Interviewer: An asparagine in a loop of the target sits amid hydrogen bonds from the antibody's light chain. The target is a DUF2283 domain-containing protein from the Microgenomates group, and the binder is an Fv.

Target: MARVKYRYDQEDDVLMVFLGKGKIDDAQQSGNIISHLSAKGELLLLEILNASKFLKETSEVFPKEVKQQALAS

Starting design: VH: EVQLVQSGAEVKKPGASVKVSCKASGFTFTFKYIHWVRQRPGQGLEWIGWIDTEFGFVMFDPKFQGKARITVDASISTAYLELSRLRSDDTAVYYCSRKKLLYWGQGTLVTVSS VL: AVVMTQTPLSLPVTLGQPASISCKSSQSVLDVVGDNWLNWFQQRPGQSPKRLIYLASKRDSGVPDRFSGSGSGTDFTLKISRVEAEDLGVYYCWQGYFRHHTFGQGTKLEIK

This is the structural model for those sequences.
Amino acid sequence: MARVKYRYDQEDDVLMVFLGKGKIDDAQQSGNIISHLSAKGELLLLEILNASKFLKETSEVFPKEVKQQALAS
Amino acid sequence: EVQLVQSGAEVKKPGASVKVSCKASGFTFTFKYIHWVRQRPGQGLEWIGWIDTEFGFVMFDPKFQGKARITVDASISTAYLELSRLRSDDTAVYYCSRKKLLYWGQGTLVTVSS
Amino acid sequence: AVVMTQTPLSLPVTLGQPASISCKSSQSVLDVVGDNWLNWFQQRPGQSPKRLIYLASKRDSGVPDRFSGSGSGTDFTLKISRVEAEDLGVYYCWQGYFRHHTFGQGTKLEIK
Repeated sequence: MARVKYRYDQEDDVLMVFLGKGKIDDAQQSGNIISHLSAKGELLLLEILNASKFLKETSEVFPKEVKQQALAS
Repeated sequence: EVQLVQSGAEVKKPGASVKVSCKASGFTFTFKYIHWVRQRPGQGLEWIGWIDTEFGFVMFDPKFQGKARITVDASISTAYLELSRLRSDDTAVYYCSRKKLLYWGQGTLVTVSS
Repeated sequence: AVVMTQTPLSLPVTLGQPASISCKSSQSVLDVVGDNWLNWFQQRPGQSPKRLIYLASKRDSGVPDRFSGSGSGTDFTLKISRVEAEDLGVYYCWQGYFRHHTFGQGTKLEIK
């Protein structure tokens, strides 16, 4: 698995999880999660809306430092 | 103080292109989203799209795909909206905005006439 | 795409009286953790739009308390408890939950 990078946008409360490089061709949304895909269907970026509240109420799927950065807001 | 200062009014002929700028000041340009909104004369507000200033991802309303291009130049804290193949119905005021449309630029009038 | 429908499109009022504007979305903007991603904007003649309400019911800084927002899911209301002359203009709802964001058509508040 490639190294995962993330950015927390404190102003808009959005967590961005960078999963790959490439041109985004499509975006699909399920609830508070928006998945950005390449033309070949590769997942490139996740956007997590309302991240501080969403991560507080979700499972332990995300790394601890990601949750801590979002919750520190 | 947070400010979004847009470039001045433009007059263009049909078929031309225009590039409107939106310069940010009073905050760190590491903010994540700049939005563009159109308002044609006597009409309501229309969302055009946004750009993520961190990674450069762009999202458009489908009716503007192929028509609009949104870019950033982080070195001068500036976002751009470029419109191509202008038509008379592209005449409008174009606004930039951020923070879920809390902060707005002053608007840029683009007039397309022969 | 999510369609935002405002009613009425034109609202004549008397100063000092209440006003109410409805906004209905074609899809729920209530997120999975209970927040409604619905904002209200005011545009005075010749000015840029100004955000009044975010998350359906929260007033932005400097917005008078005569403005209130309510509703959930698909049905939302902006109320002005006592209309003042400075409230003249057009009001828009906007959804920011779905990535293709959309405005309502606008409601023109006009003084009788």

How should we read what follows?

Designer: All structures and outcomes here are predicted, with none measured. H: and L: mark the heavy and light chains, numbered sequentially along each. Unprefixed residues, like that asparagine, N32, are the target's. Each variant is compared with the template, the best design so far.

Interviewer: In CDR-L1, L:V32 rests against G31, N32 and F54, while L:D35 bonds to N50 and pairs with K53. What does L:V32W/L:D35T do?

Designer: It ranks lower. Tryptophan reaches S30 and I33, and threonine hydrogen-bonds to N50 and K53, but the salt bridge goes, as does L:Y97's bond to N32. Added bulk or lost charge could be responsible.

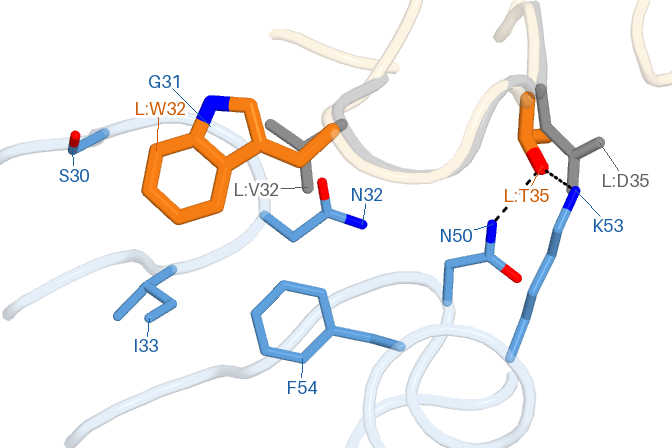
L:V32W/L:D35T near G31, N32, N50, K53 and F54, with old side chains gray, new ones orange and target residues blue. The close-ups each come from a single predicted structure, whose polar contacts are dashed; the description keeps to bonds found in a majority of the models.

Interviewer: In CDR-L3, L:Y97 hydrogen-bonds to Q29, G31 and N32 and lies against L49; L:F98 grazes Q29. And L:Y97D/L:F98L?

Designer: A far poorer predicted binder, with no reliable placement on the target. Aspartate probably cannot replace the ring's packing, though both mutations may contribute.

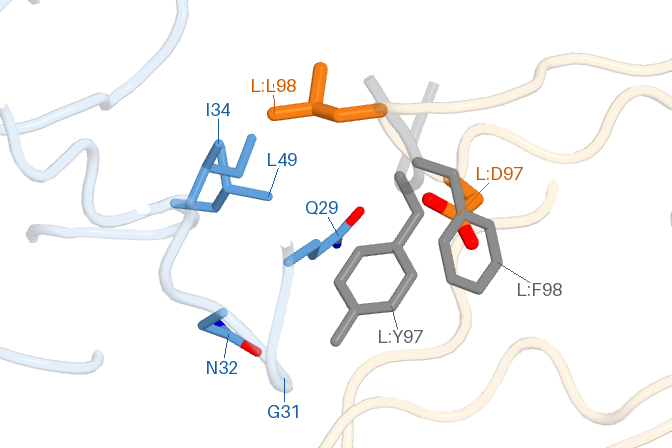
L:Y97D/L:F98L beside Q29, G31, N32 and L49.

Interviewer: L:V33 contacts N50 and the helix residues K53, F54 and E57. How about L:V33G/L:Y97E?

Designer: That ranks far lower, and its position is uncertain. It plausibly strips nonpolar contact from the helix and the N32 loop together.

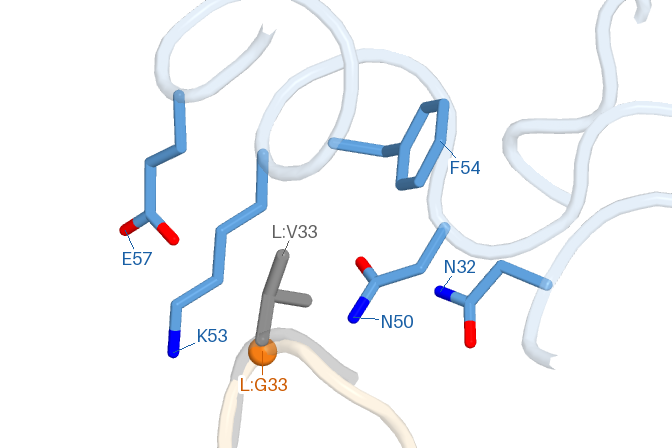
L:V33G, laid onto the earlier design's pose, with N50, K53, F54 and E57.

Interviewer: In CDR-H2, H:F57 sits against I24 and L45. What of H:F57W/L:D35T, which also changes K53's partner?

Designer: The pair is predicted to be very harmful, leaving no dependable binding mode. Tryptophan may crowd that hydrophobic patch, but the missing negative charge could matter too.

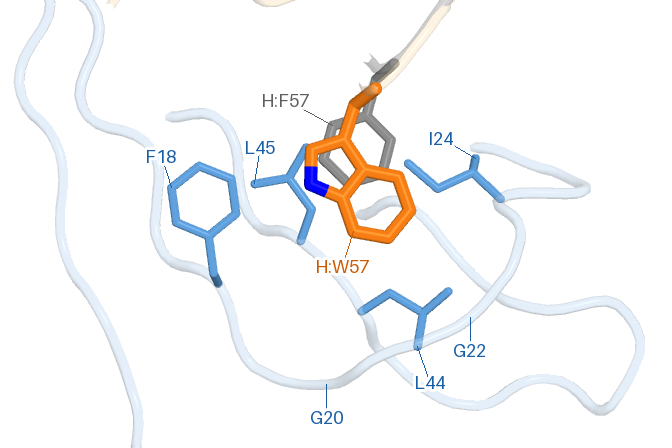
H:F57W among F18, I24, L44 and L45.

Interviewer: And L:Y97S alone, at the tyrosine spanning N32 and L49?

Designer: It ranks lower. Serine keeps only the backbone bond to Q29, which suggests the tyrosine side chain itself helps hold the loop.

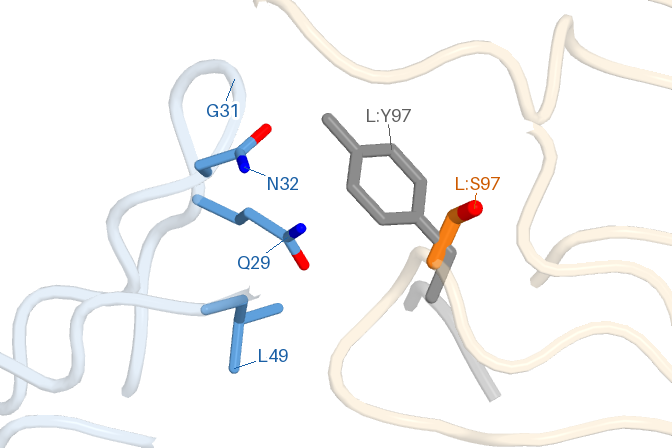
L:Y97S with Q29, G31, N32 and L49.

Interviewer: H:K99 in CDR-H3 leans on E11. What about H:K99Y/L:Y97R?

Designer: Much poorer as a predicted binder, without a trustworthy pose. A positive charge leaves an acidic loop while another replaces the ring beside L49; either may be unfavorable.

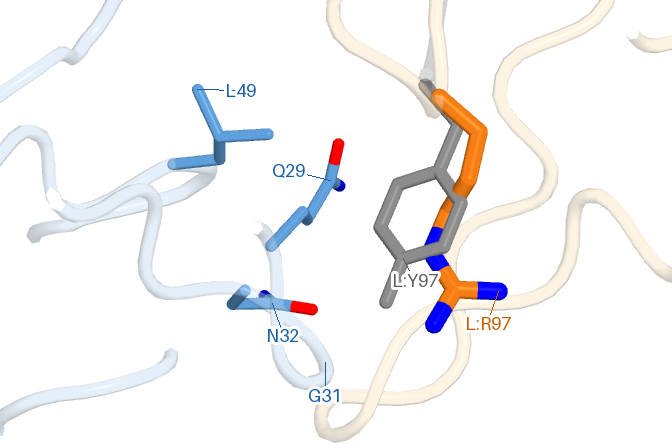
L:Y97R, laid onto the earlier design's pose, near Q29, G31, N32 and L49.

Interviewer: L:D31 hydrogen-bonds to N32 and N50, and L:V32's backbone bonds to N32. How does L:D31A/L:V32I fare?

Designer: Far lower in rank, with the docking unresolved. Alanine cannot bridge the asparagines, a likely cost, although isoleucine's share is unknown.

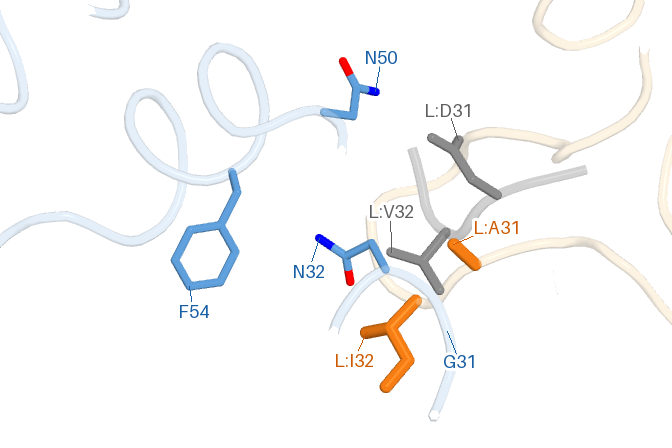
L:D31A/L:V32I beside G31, N32, N50 and F54.

Interviewer: H:F55 lies against R7, and L:V33 against the helix, with a backbone bond to K53. What does H:F55Y/L:V33Y give?

Designer: A better predicted binder, which becomes the template. H:Y55 meets F18. L:Y33 loses that backbone bond but covers N32 along with N50, K53, F54 and E57. Broader aromatic contact may explain the gain, though neither mutation is isolated.

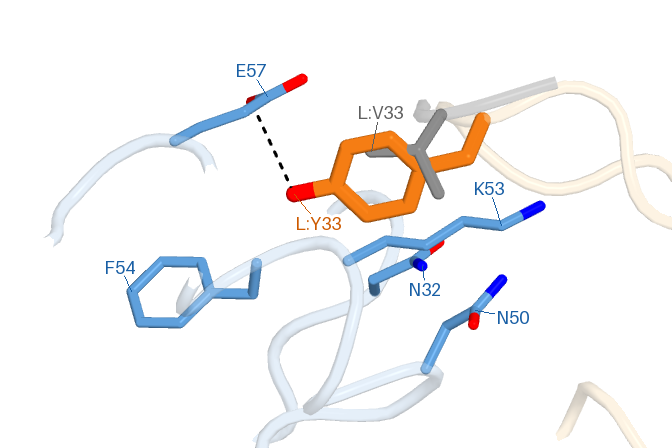
L:V33Y with N32, N50, K53, F54 and E57.

Interviewer: What happens to that stretch from N32 to the helix with L:Y33N?

Designer: The mutation is predicted to be very harmful, and no convincing pose emerges. A short polar amide seems unsuited to a surface that accepts valine or tyrosine.

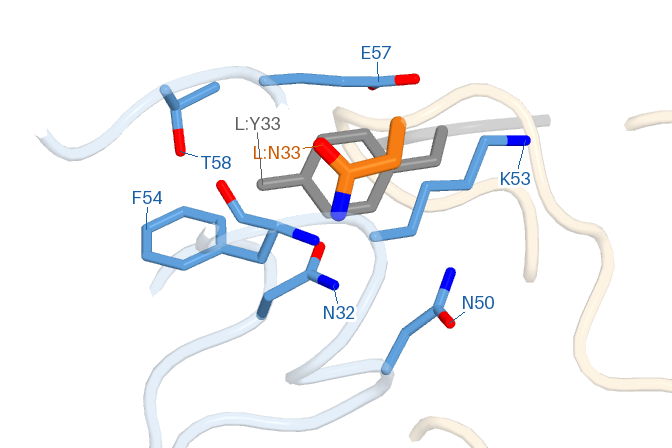
L:Y33N near N32, N50, K53, F54 and E57.

Interviewer: And L:Y33F/L:Y97V, changing the tyrosines at the helix and the N32 loop?

Designer: It ranks much lower. Phenylalanine keeps the same partners, whereas valine retains just the backbone bond to Q29, and H:W50 loses H36. That points toward L:Y97V, without clearing the removal of L:Y33's hydroxyl.

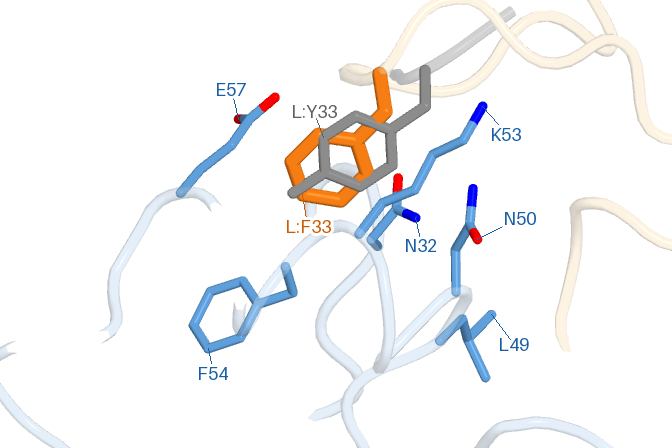
L:Y33F with N32, N50, K53, F54 and E57.

Interviewer: H:F31 in CDR-H1 has no consistent target contact. What does H:F31G do?

Designer: It ranks higher and is carried forward. Glycine only skims R7 and D9, and H:Y55 gains K5, while H:Y33 loses D9 and H:K100 its bond to D12. Removing the ring may let the loop settle differently; the contacts alone don't explain it.

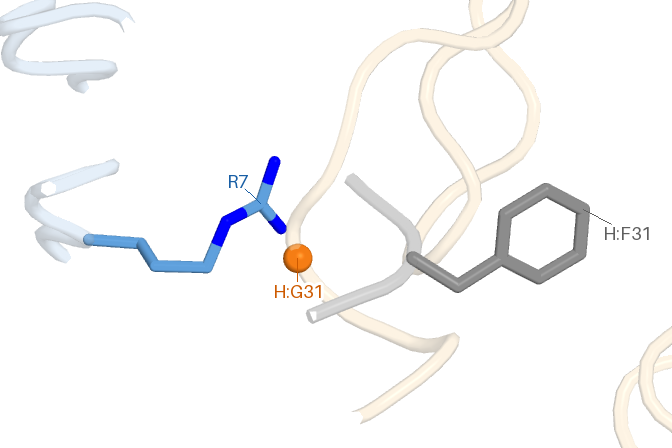
H:F31G near R7, with the old binder laid onto the new pose.

Interviewer: H:Y33 covers V14 and M16 and hydrogen-bonds to E47. H:D52 touches M16 and forms a salt bridge with R7. What about H:Y33G/H:D52N?

Designer: This is a poorer predicted binder. Glycine just brushes D9 and D12, and asparagine M16. H:W50 and H:Y55 also lose contacts, despite gains elsewhere. Neutralizing R7's partner may hurt, as may removing the neighboring side chain entirely.

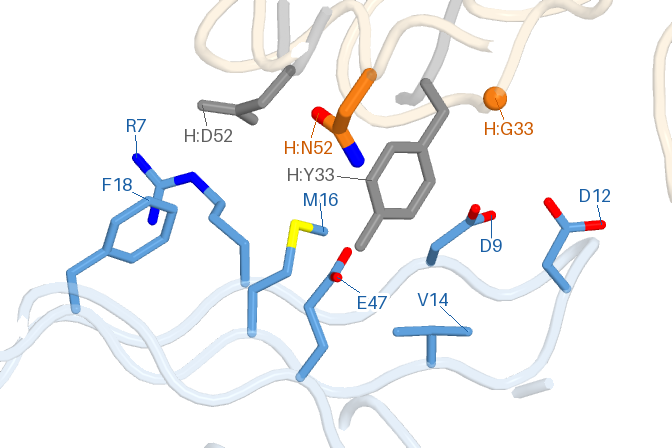
H:Y33G/H:D52N with R7, D9, D12, V14, M16 and E47.

Interviewer: L:Y97 still bonds to G31 and N32. And with L:Y97W?

Designer: The variant ranks lower. Tryptophan lies against G31, N32 and L49 but drops those bonds, and backbone bonds from L:V32 to N32 and L:R99 to Q29 vanish. Being aromatic apparently isn't enough; tyrosine's shape and hydroxyl seem to matter.

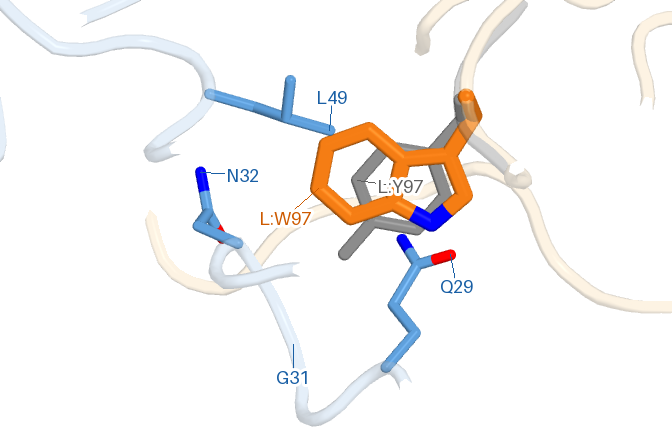
L:Y97W beside Q29, G31, N32 and L49.

Interviewer: What about H:Y33V/L:H100Y? The tyrosine meets V14, M16 and E47, and the histidine has no lasting contact.

Designer: Together they are predicted to be helpful, giving a new template. Valine lightly touches D9, D12 and M16, and L:Y100 has no stable partner. H:G31 gains a backbone bond to R7 and H:M59 reaches A27 and H36, while H:W50 leaves E47 and H:D52 leaves M16. The heavy chain may reseat, though neither mutation can take sole credit. H:Y33's bond to E47 looks dispensable.

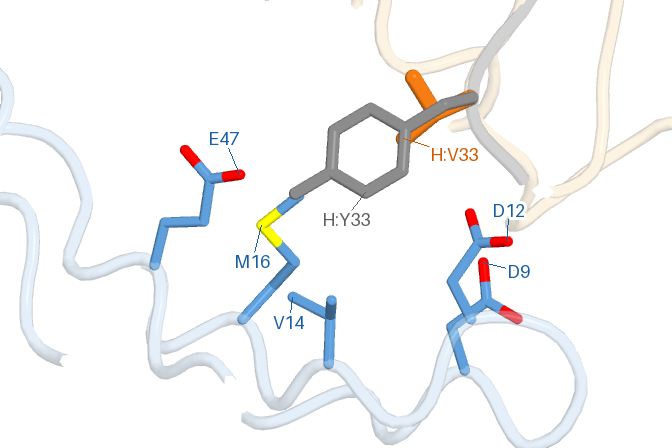
H:Y33V with D9, D12, V14, M16 and E47.

Interviewer: H:K100 contacts D12, including a backbone bond. L:R99 lies on A27, bonding to its backbone and to Q29. How does H:K100N/L:R99A fare?

Designer: It is predicted to be harmless, ranking about level, so the template stays. Asparagine hardly reaches D12, but alanine keeps the backbone bond to Q29 and meets I34, and L:Y100 bonds to D26. New contacts may offset the losses.

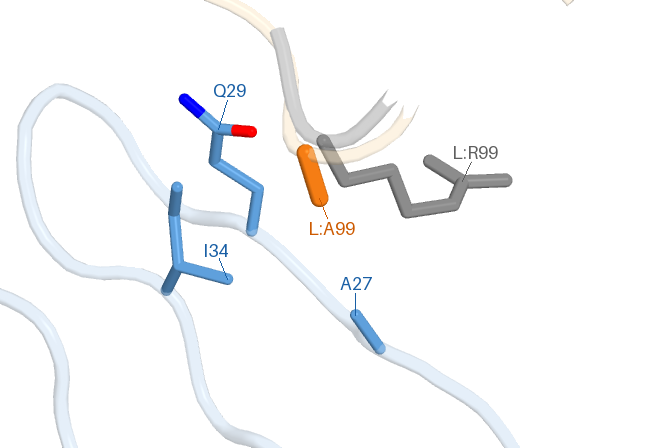
L:R99A near A27, Q29 and I34.

Interviewer: And H:K100M/L:R99K, at those same contacts with D12, A27 and Q29?

Designer: The rank is essentially unchanged, as is the template. Both replacements keep the old interactions, and L:W37 adds L49. Methionine's match for lysine suggests that charge matters little there.

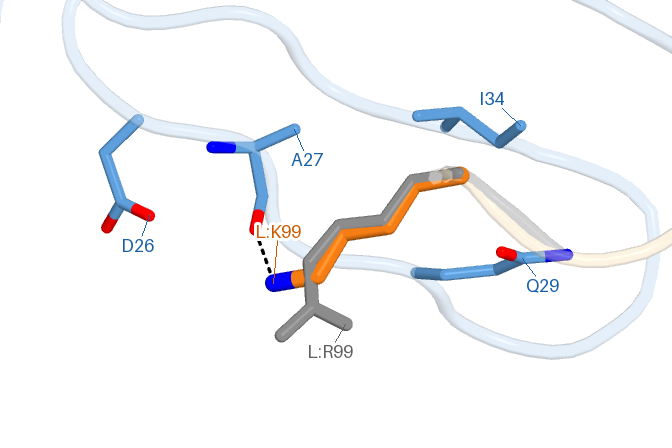
L:R99K with D26, A27, Q29 and I34.

Interviewer: Which design comes out best overall?

Designer: The one carrying H:F31G/H:Y33V/H:F55Y/L:V33Y/L:H100Y. It is a far better predicted binder than the start, with a confidently modelled interface.

Final design: VH: EVQLVQSGAEVKKPGASVKVSCKASGFTFTGKVIHWVRQRPGQGLEWIGWIDTEYGFVMFDPKFQGKARITVDASISTAYLELSRLRSDDTAVYYCSRKKLLYWGQGTLVTVSS VL: AVVMTQTPLSLPVTLGQPASISCKSSQSVLDVYGDNWLNWFQQRPGQSPKRLIYLASKRDSGVPDRFSGSGSGTDFTLKISRVEAEDLGVYYCWQGYFRYHTFGQGTKLEIK

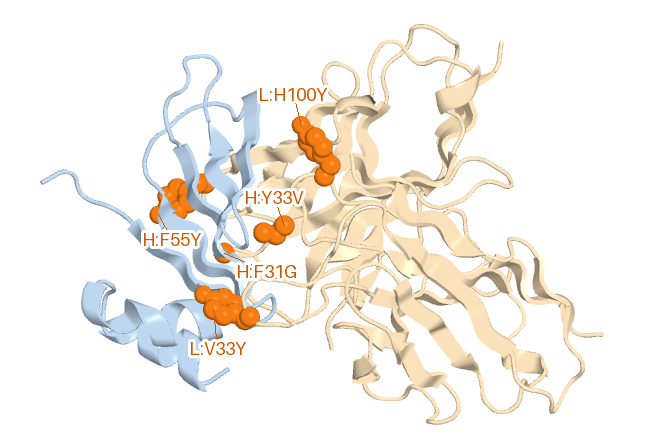
The whole final complex, target pale blue and binder pale orange, with side chains that differ from the start as orange spheres.

Interviewer: So what does this target want from a binder?

Designer: Around N32, the predictions favor L:Y97 for packing and hydrogen bonds, L:D31 bridging to N50, and L:Y33 spread across the helix, with L:D35 pairing with K53. On the strands, they favor acidic H:D52 and H:E54 at R7, aromatic H:Y55 and H:F57 around F18, and small residues at H:31 and H:33. H:R98 and H:K99 supply positive charge near E11. Much of that rests on paired mutations or contacts alone.

H:100 and L:99 appear tolerant. The clearest things to avoid are replacing L:Y97, even with tryptophan, and putting a short polar residue at L:33. Variants that remove the acids at L:31, L:35 or H:52 also rank lower, though always alongside another mutation.